# Mutating a minibinder against a bacterial phosphodiester glycosidase domain-containing protein

Target sequence: MKSIVYFFLPLLLFFTLSSCKQEIKNEDRFVICQVNPEKESIRLYWKNKDHKILGSIARLKDEVESGHEELLFAMNGGMFEPDHTPKGLYIENFKILKPVDSLPGSGNFYLPPNGVLYITRNRKAGIVTTQQYRQNSLIRYATQSGPMLLMDGKINPLFQKDSKNLNIRNGVGILENGELIFAMSKKEISFYTFARLFKELGCRNALYLDGYVSRTYLPEKNWLQKDGDFGVIIGVTRAQQSLDK

Starting minibinder: DEAAIRRFAERIERRYGREVARLLRDLYRLGDPGGPSFEDIERRLRSLDDSDLQDLLQDMYDFMDRHYNPRVDELVRLAYREYEERRRRRRR

All structures and binding effects described here were computed, not measured.

## Helix 5 and the start of helix 4

The first mutant put asparagine in place of the binder's Val72, on helix 5. The short version: likely much worse binding than the starting design, which remained the baseline. Neither residue made steady contact with the target. Elsewhere, the target's Gln160 traded its hydrogen bond with the binder's Gln54 for bonds with Ser51 and Asp55. That shuffle hardly explains so large a drop; perhaps a polar side chain unsettled the binder's own packing.

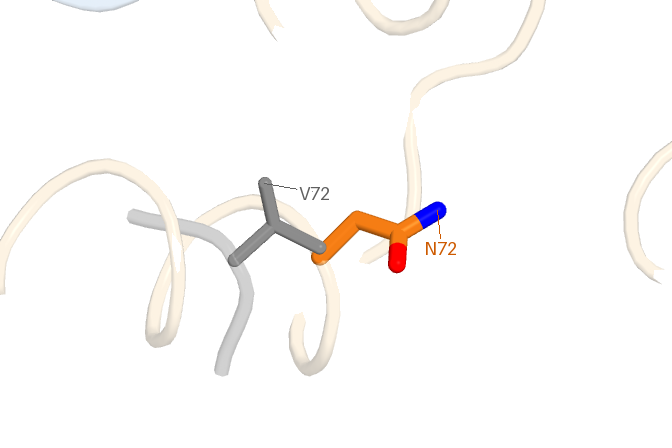
Asparagine in place of Val72, with the old side chain gray and the new one orange; target residues, blue in the close-ups, are too distant to be drawn here. Dashes in these pictures mark polar contacts in a single prediction; a bond that most other predictions lack is treated as absent in the text.

Next came lysine in place of Ser51, on helix 4. Computationally, this mutant bound less well than the baseline. The serine had only grazed the target's Gln160, whereas the lysine lay against the target's Asp162 and hydrogen-bonded to its backbone. The contacts do not explain the decline, though confining a long, flexible side chain may have cost more than the new bond returned.

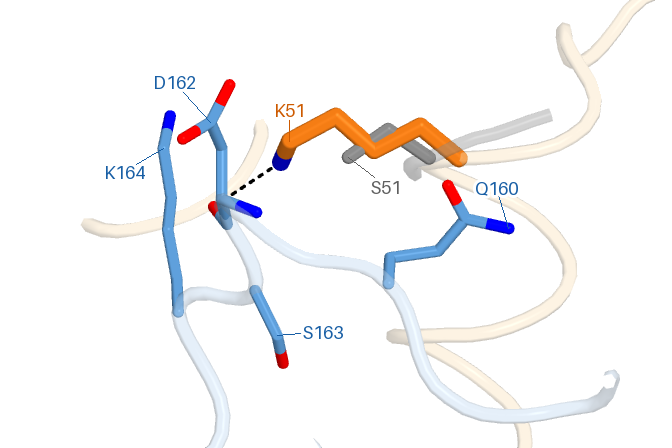
Lysine in place of Ser51, with the target's Gln160, Asp162, Ser163 and Lys164.

With proline in place of Val76, on helix 5, the modelled complex was less favorable than the baseline. The valine had no steady target contact, and the proline merely brushed the target's Ser106. The binder's Gln54 lost its hydrogen bonds to Gln160 and the Pro157 backbone, while Ser51 and Asp55 gained bonds to Gln160. Proline lacks the backbone hydrogen that helical bonding requires, so it may have distorted the helix.

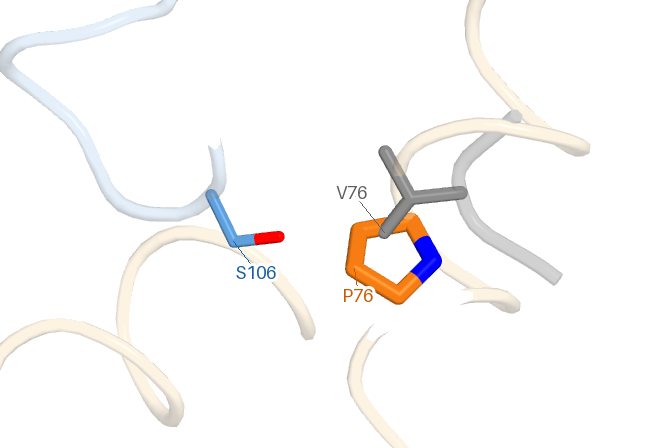
Proline in place of Val76, with the target's Ser106.

## Helix 4 and the target's loops

For asparagine in place of Asp62, the prediction was worse binding. From helix 4, the aspartate had hydrogen-bonded to the target's Asn108, Asn165 and Asn167, and through its backbone to Tyr212. The asparagine kept only the bond to Asn108, and the binder's Asp59 also let go of Asn165. A carboxylate accepts hydrogen bonds on both oxygens, which probably suited this cluster of target amides better than another amide did.

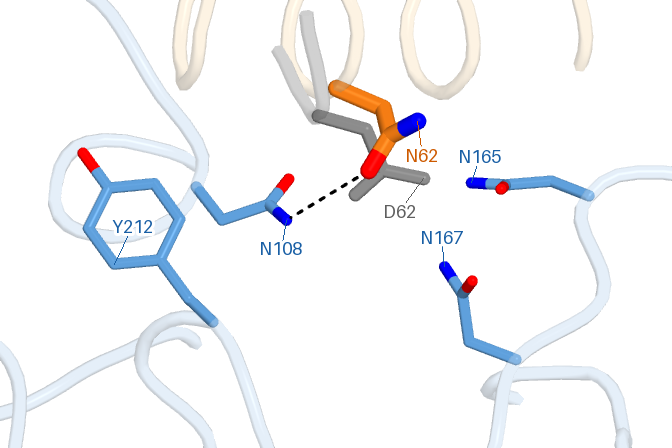
Asparagine in place of Asp62, with the target's Asn108, Asn165, Asn167 and Tyr212.

The binder carrying glutamate in place of Asp59 was computed to bind better, and it became the baseline. The aspartate had hydrogen-bonded to the target's Asn165; the glutamate kept that bond and also packed against the residue. The binder's Tyr16 gained contact with the target's Lys164. The extra methylene plausibly let the same acidic group sit more snugly, and glutamate also tends to suit a helix better than aspartate.

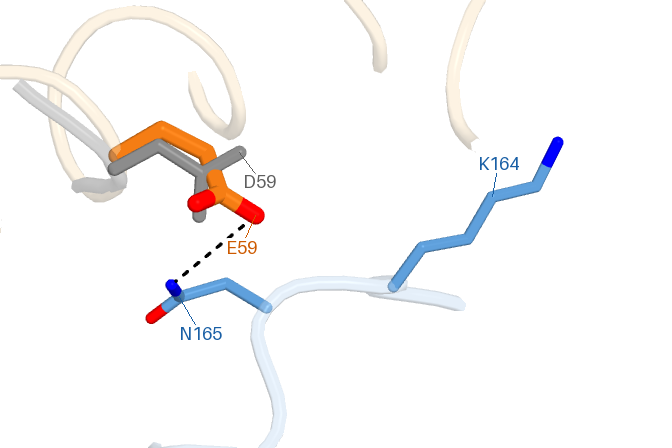
Glutamate in place of Asp59, with the target's Lys164 and Asn165.

The following mutant combined lysine in place of Gln54 with serine in place of Asp65, both on helix 4. In the modelled complex, it bound far less favorably than the baseline and sat in a different pose. Gln54 had hydrogen-bonded to the target's Gln160 and the backbone of Pro157 and Leu158, and had rested on Leu158. Asp65 had packed against Gly107 and Asn108, bonding to the latter's side chain and backbone. Now the lysine just skimmed the target's Leu243 and the serine had no steady partner. This pair alone could not show which mutation was responsible.

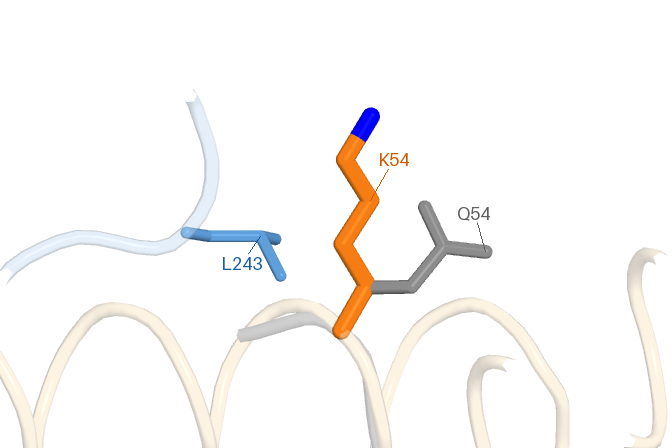
Lysine in place of Gln54, with the old binder laid onto the new pose and the target's Leu243 drawn.

Serine in place of Asp65 was then tried alone. In short, binding was likely much worse. The serine still bonded to the backbone of the target's Asn108, but lost the bond to its side chain and the packing against Gly107 and Asn108. New contacts from the binder's Tyr61 and Asp62 to Asn108 did not compensate. A short, neutral hydroxyl apparently could not engage this loop as the carboxylate had.

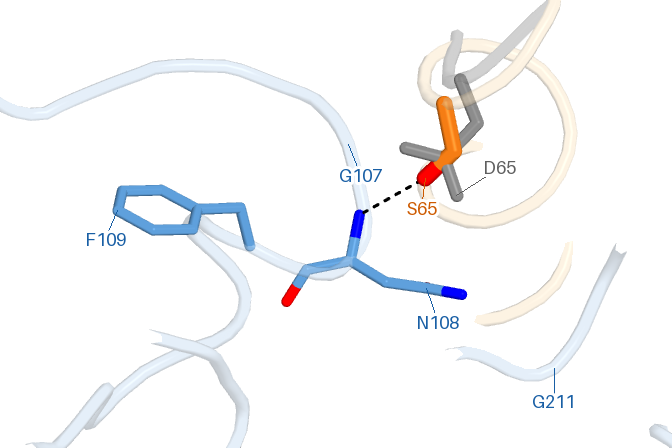
Serine in place of Asp65, with the target's Gly107, Asn108, Phe109 and Gly211.

Another mutant had leucine in place of Asp65 and tryptophan in place of Arg66. Computationally, it bound far worse than the baseline, with no reliable pose from which to read contacts. Leucine could not supply the aspartate's hydrogen bonds to the target's Asn108, and the bulky tryptophan replaced an arginine that had lain against the target's Tyr212. Given the serine result, losing Asp65 may have been enough; the tryptophan's share was unknown.

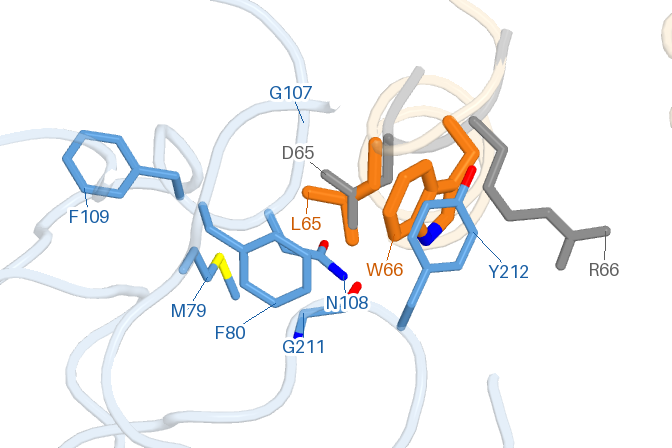
Leucine in place of Asp65 and tryptophan in place of Arg66, laid onto the earlier pose, with target residues including Gly107, Asn108 and Tyr212.

With lysine in place of Gln54 as the only mutation, modelled binding was far less favorable than the baseline's, and the binder's placement was uncertain. Glutamine's amide can both donate and accept hydrogen bonds, and it had engaged the target's Pro157, Leu158 and Gln160. Lysine is longer, charged and only a donor, so it probably fitted this stretch poorly. Each mutation in the earlier pairing of Lys54 and Ser65 was thus unfavorable on its own.

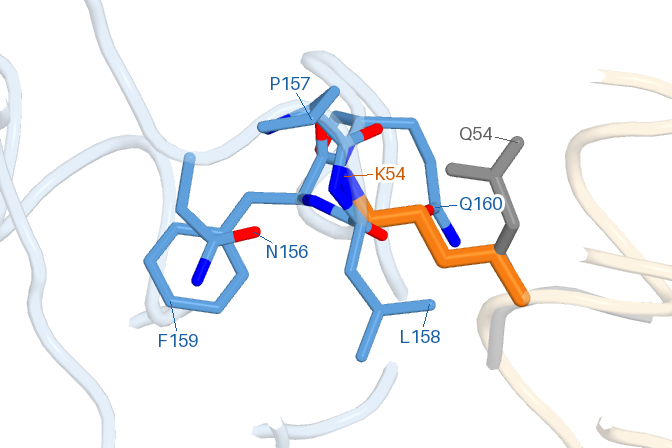
Lysine in place of Gln54, laid onto the earlier pose, with the target's Asn156 through Gln160.

## Around the target's Ser106 to Pro112 loop

Aspartate in place of Tyr61, on helix 4, was paired with serine in place of Tyr80, on helix 5. The likely result was much worse binding, and no dependable pose emerged. Tyr61 had covered the target's Gly107, Tyr110 and Leu111, while Tyr80 had rested on Pro112. Small polar side chains would presumably leave this largely nonpolar patch uncovered, though the mutations' effects could not be separated.

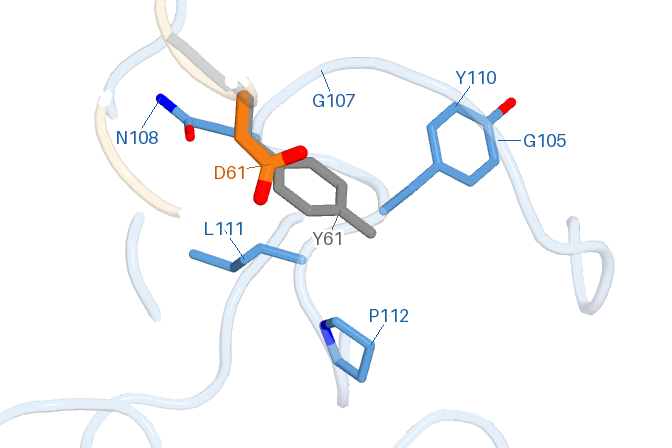
Aspartate in place of Tyr61, laid onto the earlier pose, with target residues including Gly107, Tyr110, Leu111 and Pro112.

The binder with glutamate in place of Asp62 and isoleucine in place of Tyr80 bound, by computation, comparably to the baseline and was not carried forward. The glutamate lost the hydrogen bond to the target's Asn108 but kept those to Asn165 and Asn167, the ones that asparagine had given up. The isoleucine packed against Pro112, as the tyrosine had. An acid at 62 and a nonpolar surface at 80 seemed sufficient, although opposing effects could have cancelled.

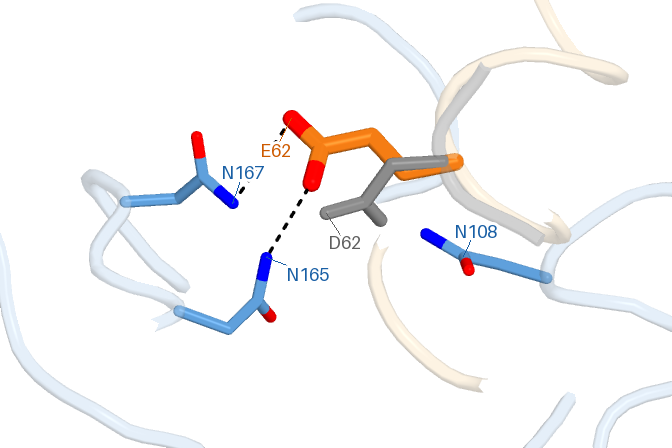
Glutamate in place of Asp62, with the target's Asn108, Asn165 and Asn167.

Phenylalanine in place of Tyr28, on helix 2, came with alanine in place of Met64, on helix 4. In the modelled complex, this mutant bound more favorably, and it became the baseline, with Glu59 retained. Position 28 had no steady target contact before or after, and the alanine touched the target's Ser106 as the methionine had. The binder's Tyr61 gained packing against Asn108, while Asp73 and Tyr83 gained hydrogen bonds to the backbone of Ser106 and Pro157, respectively. The smaller alanine may have let the loop settle closer, or the phenylalanine may have improved the binder's internal packing; neither was tested alone.

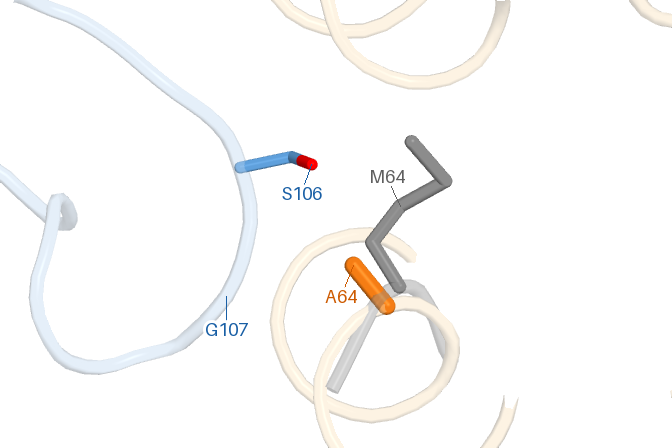
Alanine in place of Met64, with the target's Ser106 and Gly107.

## Helix 1 and the target's Leu158 to Asn165 loop

The short version for glycine in place of Arg15, on helix 1: likely worse binding. The hydrogen bond to the target's Lys164 came from the binder's backbone, so it survived. However, the binder's Asp55 lost its hold on Ser163 and Lys164, while Ser51, Gln58 and Tyr61 formed new bonds. These mixed changes gave no clear explanation, but glycine's flexibility may have loosened the helix.

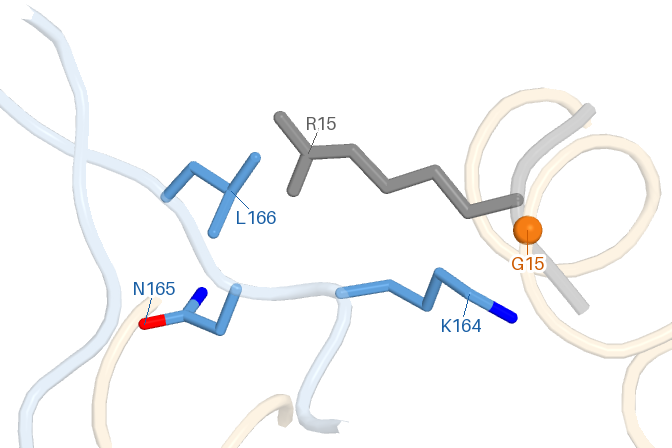
Glycine in place of Arg15, with the target's Lys164, Asn165 and Leu166.

Lysine in place of Ser51 was tried again on the newer baseline. Computationally, it bound less favorably here too. The serine's backbone bond to the target's Gln160 gave way to a salt bridge between the lysine and Asp162. The binder's Asp55 lost contact with Ser163 and Lys164, although Arg15, Gln58 and Tyr61 gained contacts. On both backgrounds, reaching Asp162 failed to pay, perhaps because water competes strongly for charged side chains at an interface's edge.

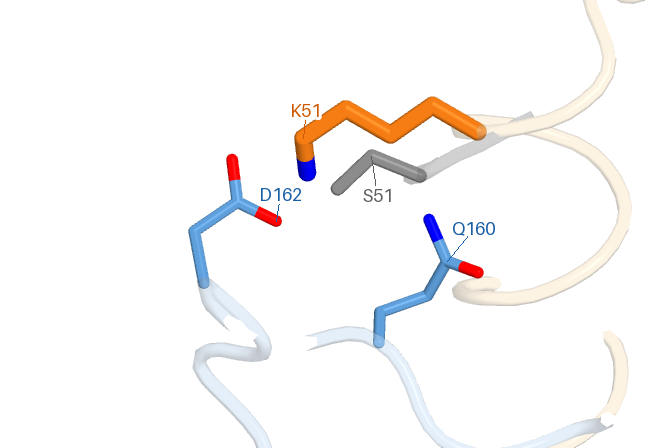
Lysine in place of Ser51, with the target's Gln160 and Asp162.

With asparagine in place of Asp55, on helix 4, modelled binding matched the baseline's, and the aspartate was kept. It had hydrogen-bonded to the target's Gln160, Ser163 and Lys164 backbone; the asparagine instead leaned on Gln160 and bonded to Asp162. The binder's Arg15 and Tyr16 took up bonds to the Lys164 backbone, while Arg15's earlier backbone bond, Gln58's bond to Leu158 and Tyr61's contact with Asn108 disappeared. This polar loop appeared to accept alternative bonding arrangements, so losing Asp55's contacts need not explain the preceding declines.

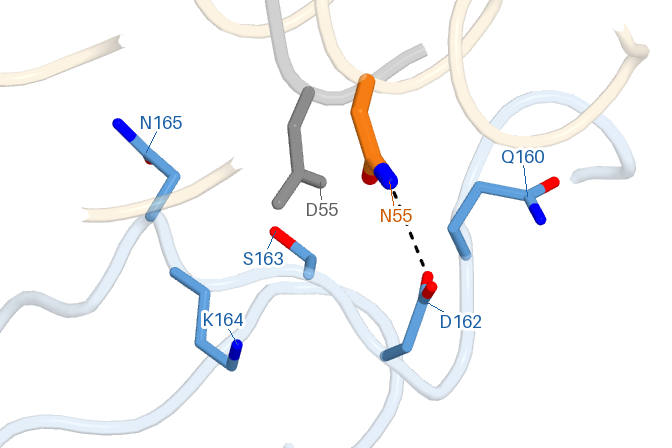
Asparagine in place of Asp55, with the target's Gln160 and Asp162 through Asn165.

For lysine in place of Gln54 together with methionine in place of Leu57, the prediction was worse binding. The lysine still lay against the target's Gln160, but lost glutamine's hydrogen bonds and its packing on Leu158. The methionine, like the leucine, scarcely reached Leu158. The binder's Gln58 shifted from Phe191 to Leu111, and the recently gained contacts of Tyr61 and Asp73 were lost. Lysine was the likelier cause. The drop was smaller than with lysine alone, but the baseline had also changed, so methionine could not be credited.

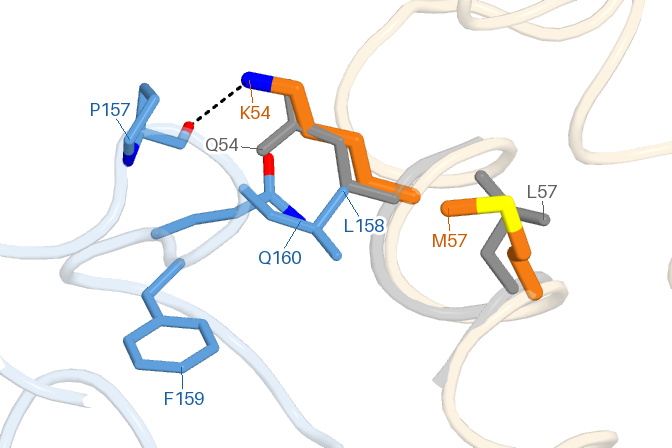
Lysine in place of Gln54 and methionine in place of Leu57, with the target's Pro157 through Gln160.

The binder carrying lysine in place of Arg11, on helix 1, was computed to bind about as well as the baseline, which stayed unchanged. Neither side chain made steady contact with the target, and the positive charge was preserved, consistent with little effect.

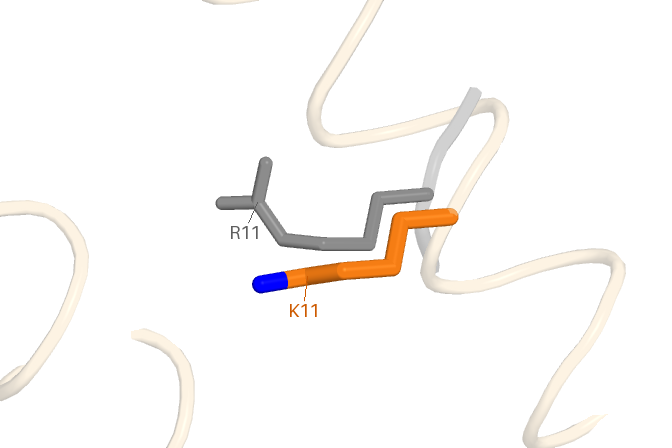
Lysine in place of Arg11, with no target residue near enough to be drawn.

## The whole interface

The best design carried phenylalanine in place of Tyr28, glutamate in place of Asp59 and alanine in place of Met64. It was predicted to bind far better than the starting design, with a confidently modelled interface.

Its sequence: DEAAIRRFAERIERRYGREVARLLRDLFRLGDPGGPSFEDIERRLRSLDDSDLQDLLQEMYDFADRHYNPRVDELVRLAYREYEERRRRRRR

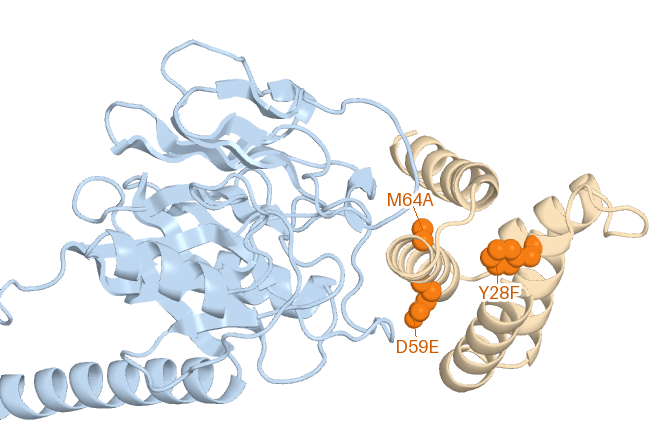
The whole final complex, with the target pale blue, the binder pale orange and the side chains that differ from the start as orange spheres.

The predictions favored a binder whose helix 4 presented polar side chains to the target's loops. They preferred glutamine at 54 for Leu158 and Gln160, glutamate at 59 for Asn165, an acid at 62 for Asn165 and Asn167, and aspartate at 65 for Asn108. Position 55 accepted aspartate or asparagine. Gln58 and Arg66 on this helix, and Asp73 and Tyr83 on helix 5, also contacted the target but were not tested individually.

Beside this network, the predictions favored nonpolar cover: Tyr61 over the target's Tyr110 and Leu111, and tyrosine or perhaps isoleucine at 80 against Pro112. Alanine at 64, facing Ser106, was favored in combination with phenylalanine at 28.

They argued against lysine at 51 or 54, removing the carboxylate at 62 or 65, and replacing the tyrosines at 61 and 80 together with small polar residues. They also disfavored glycine at 15, asparagine at 72 and proline at 76, which suggested that this target needs well-formed, well-packed helices behind the contacting side chains.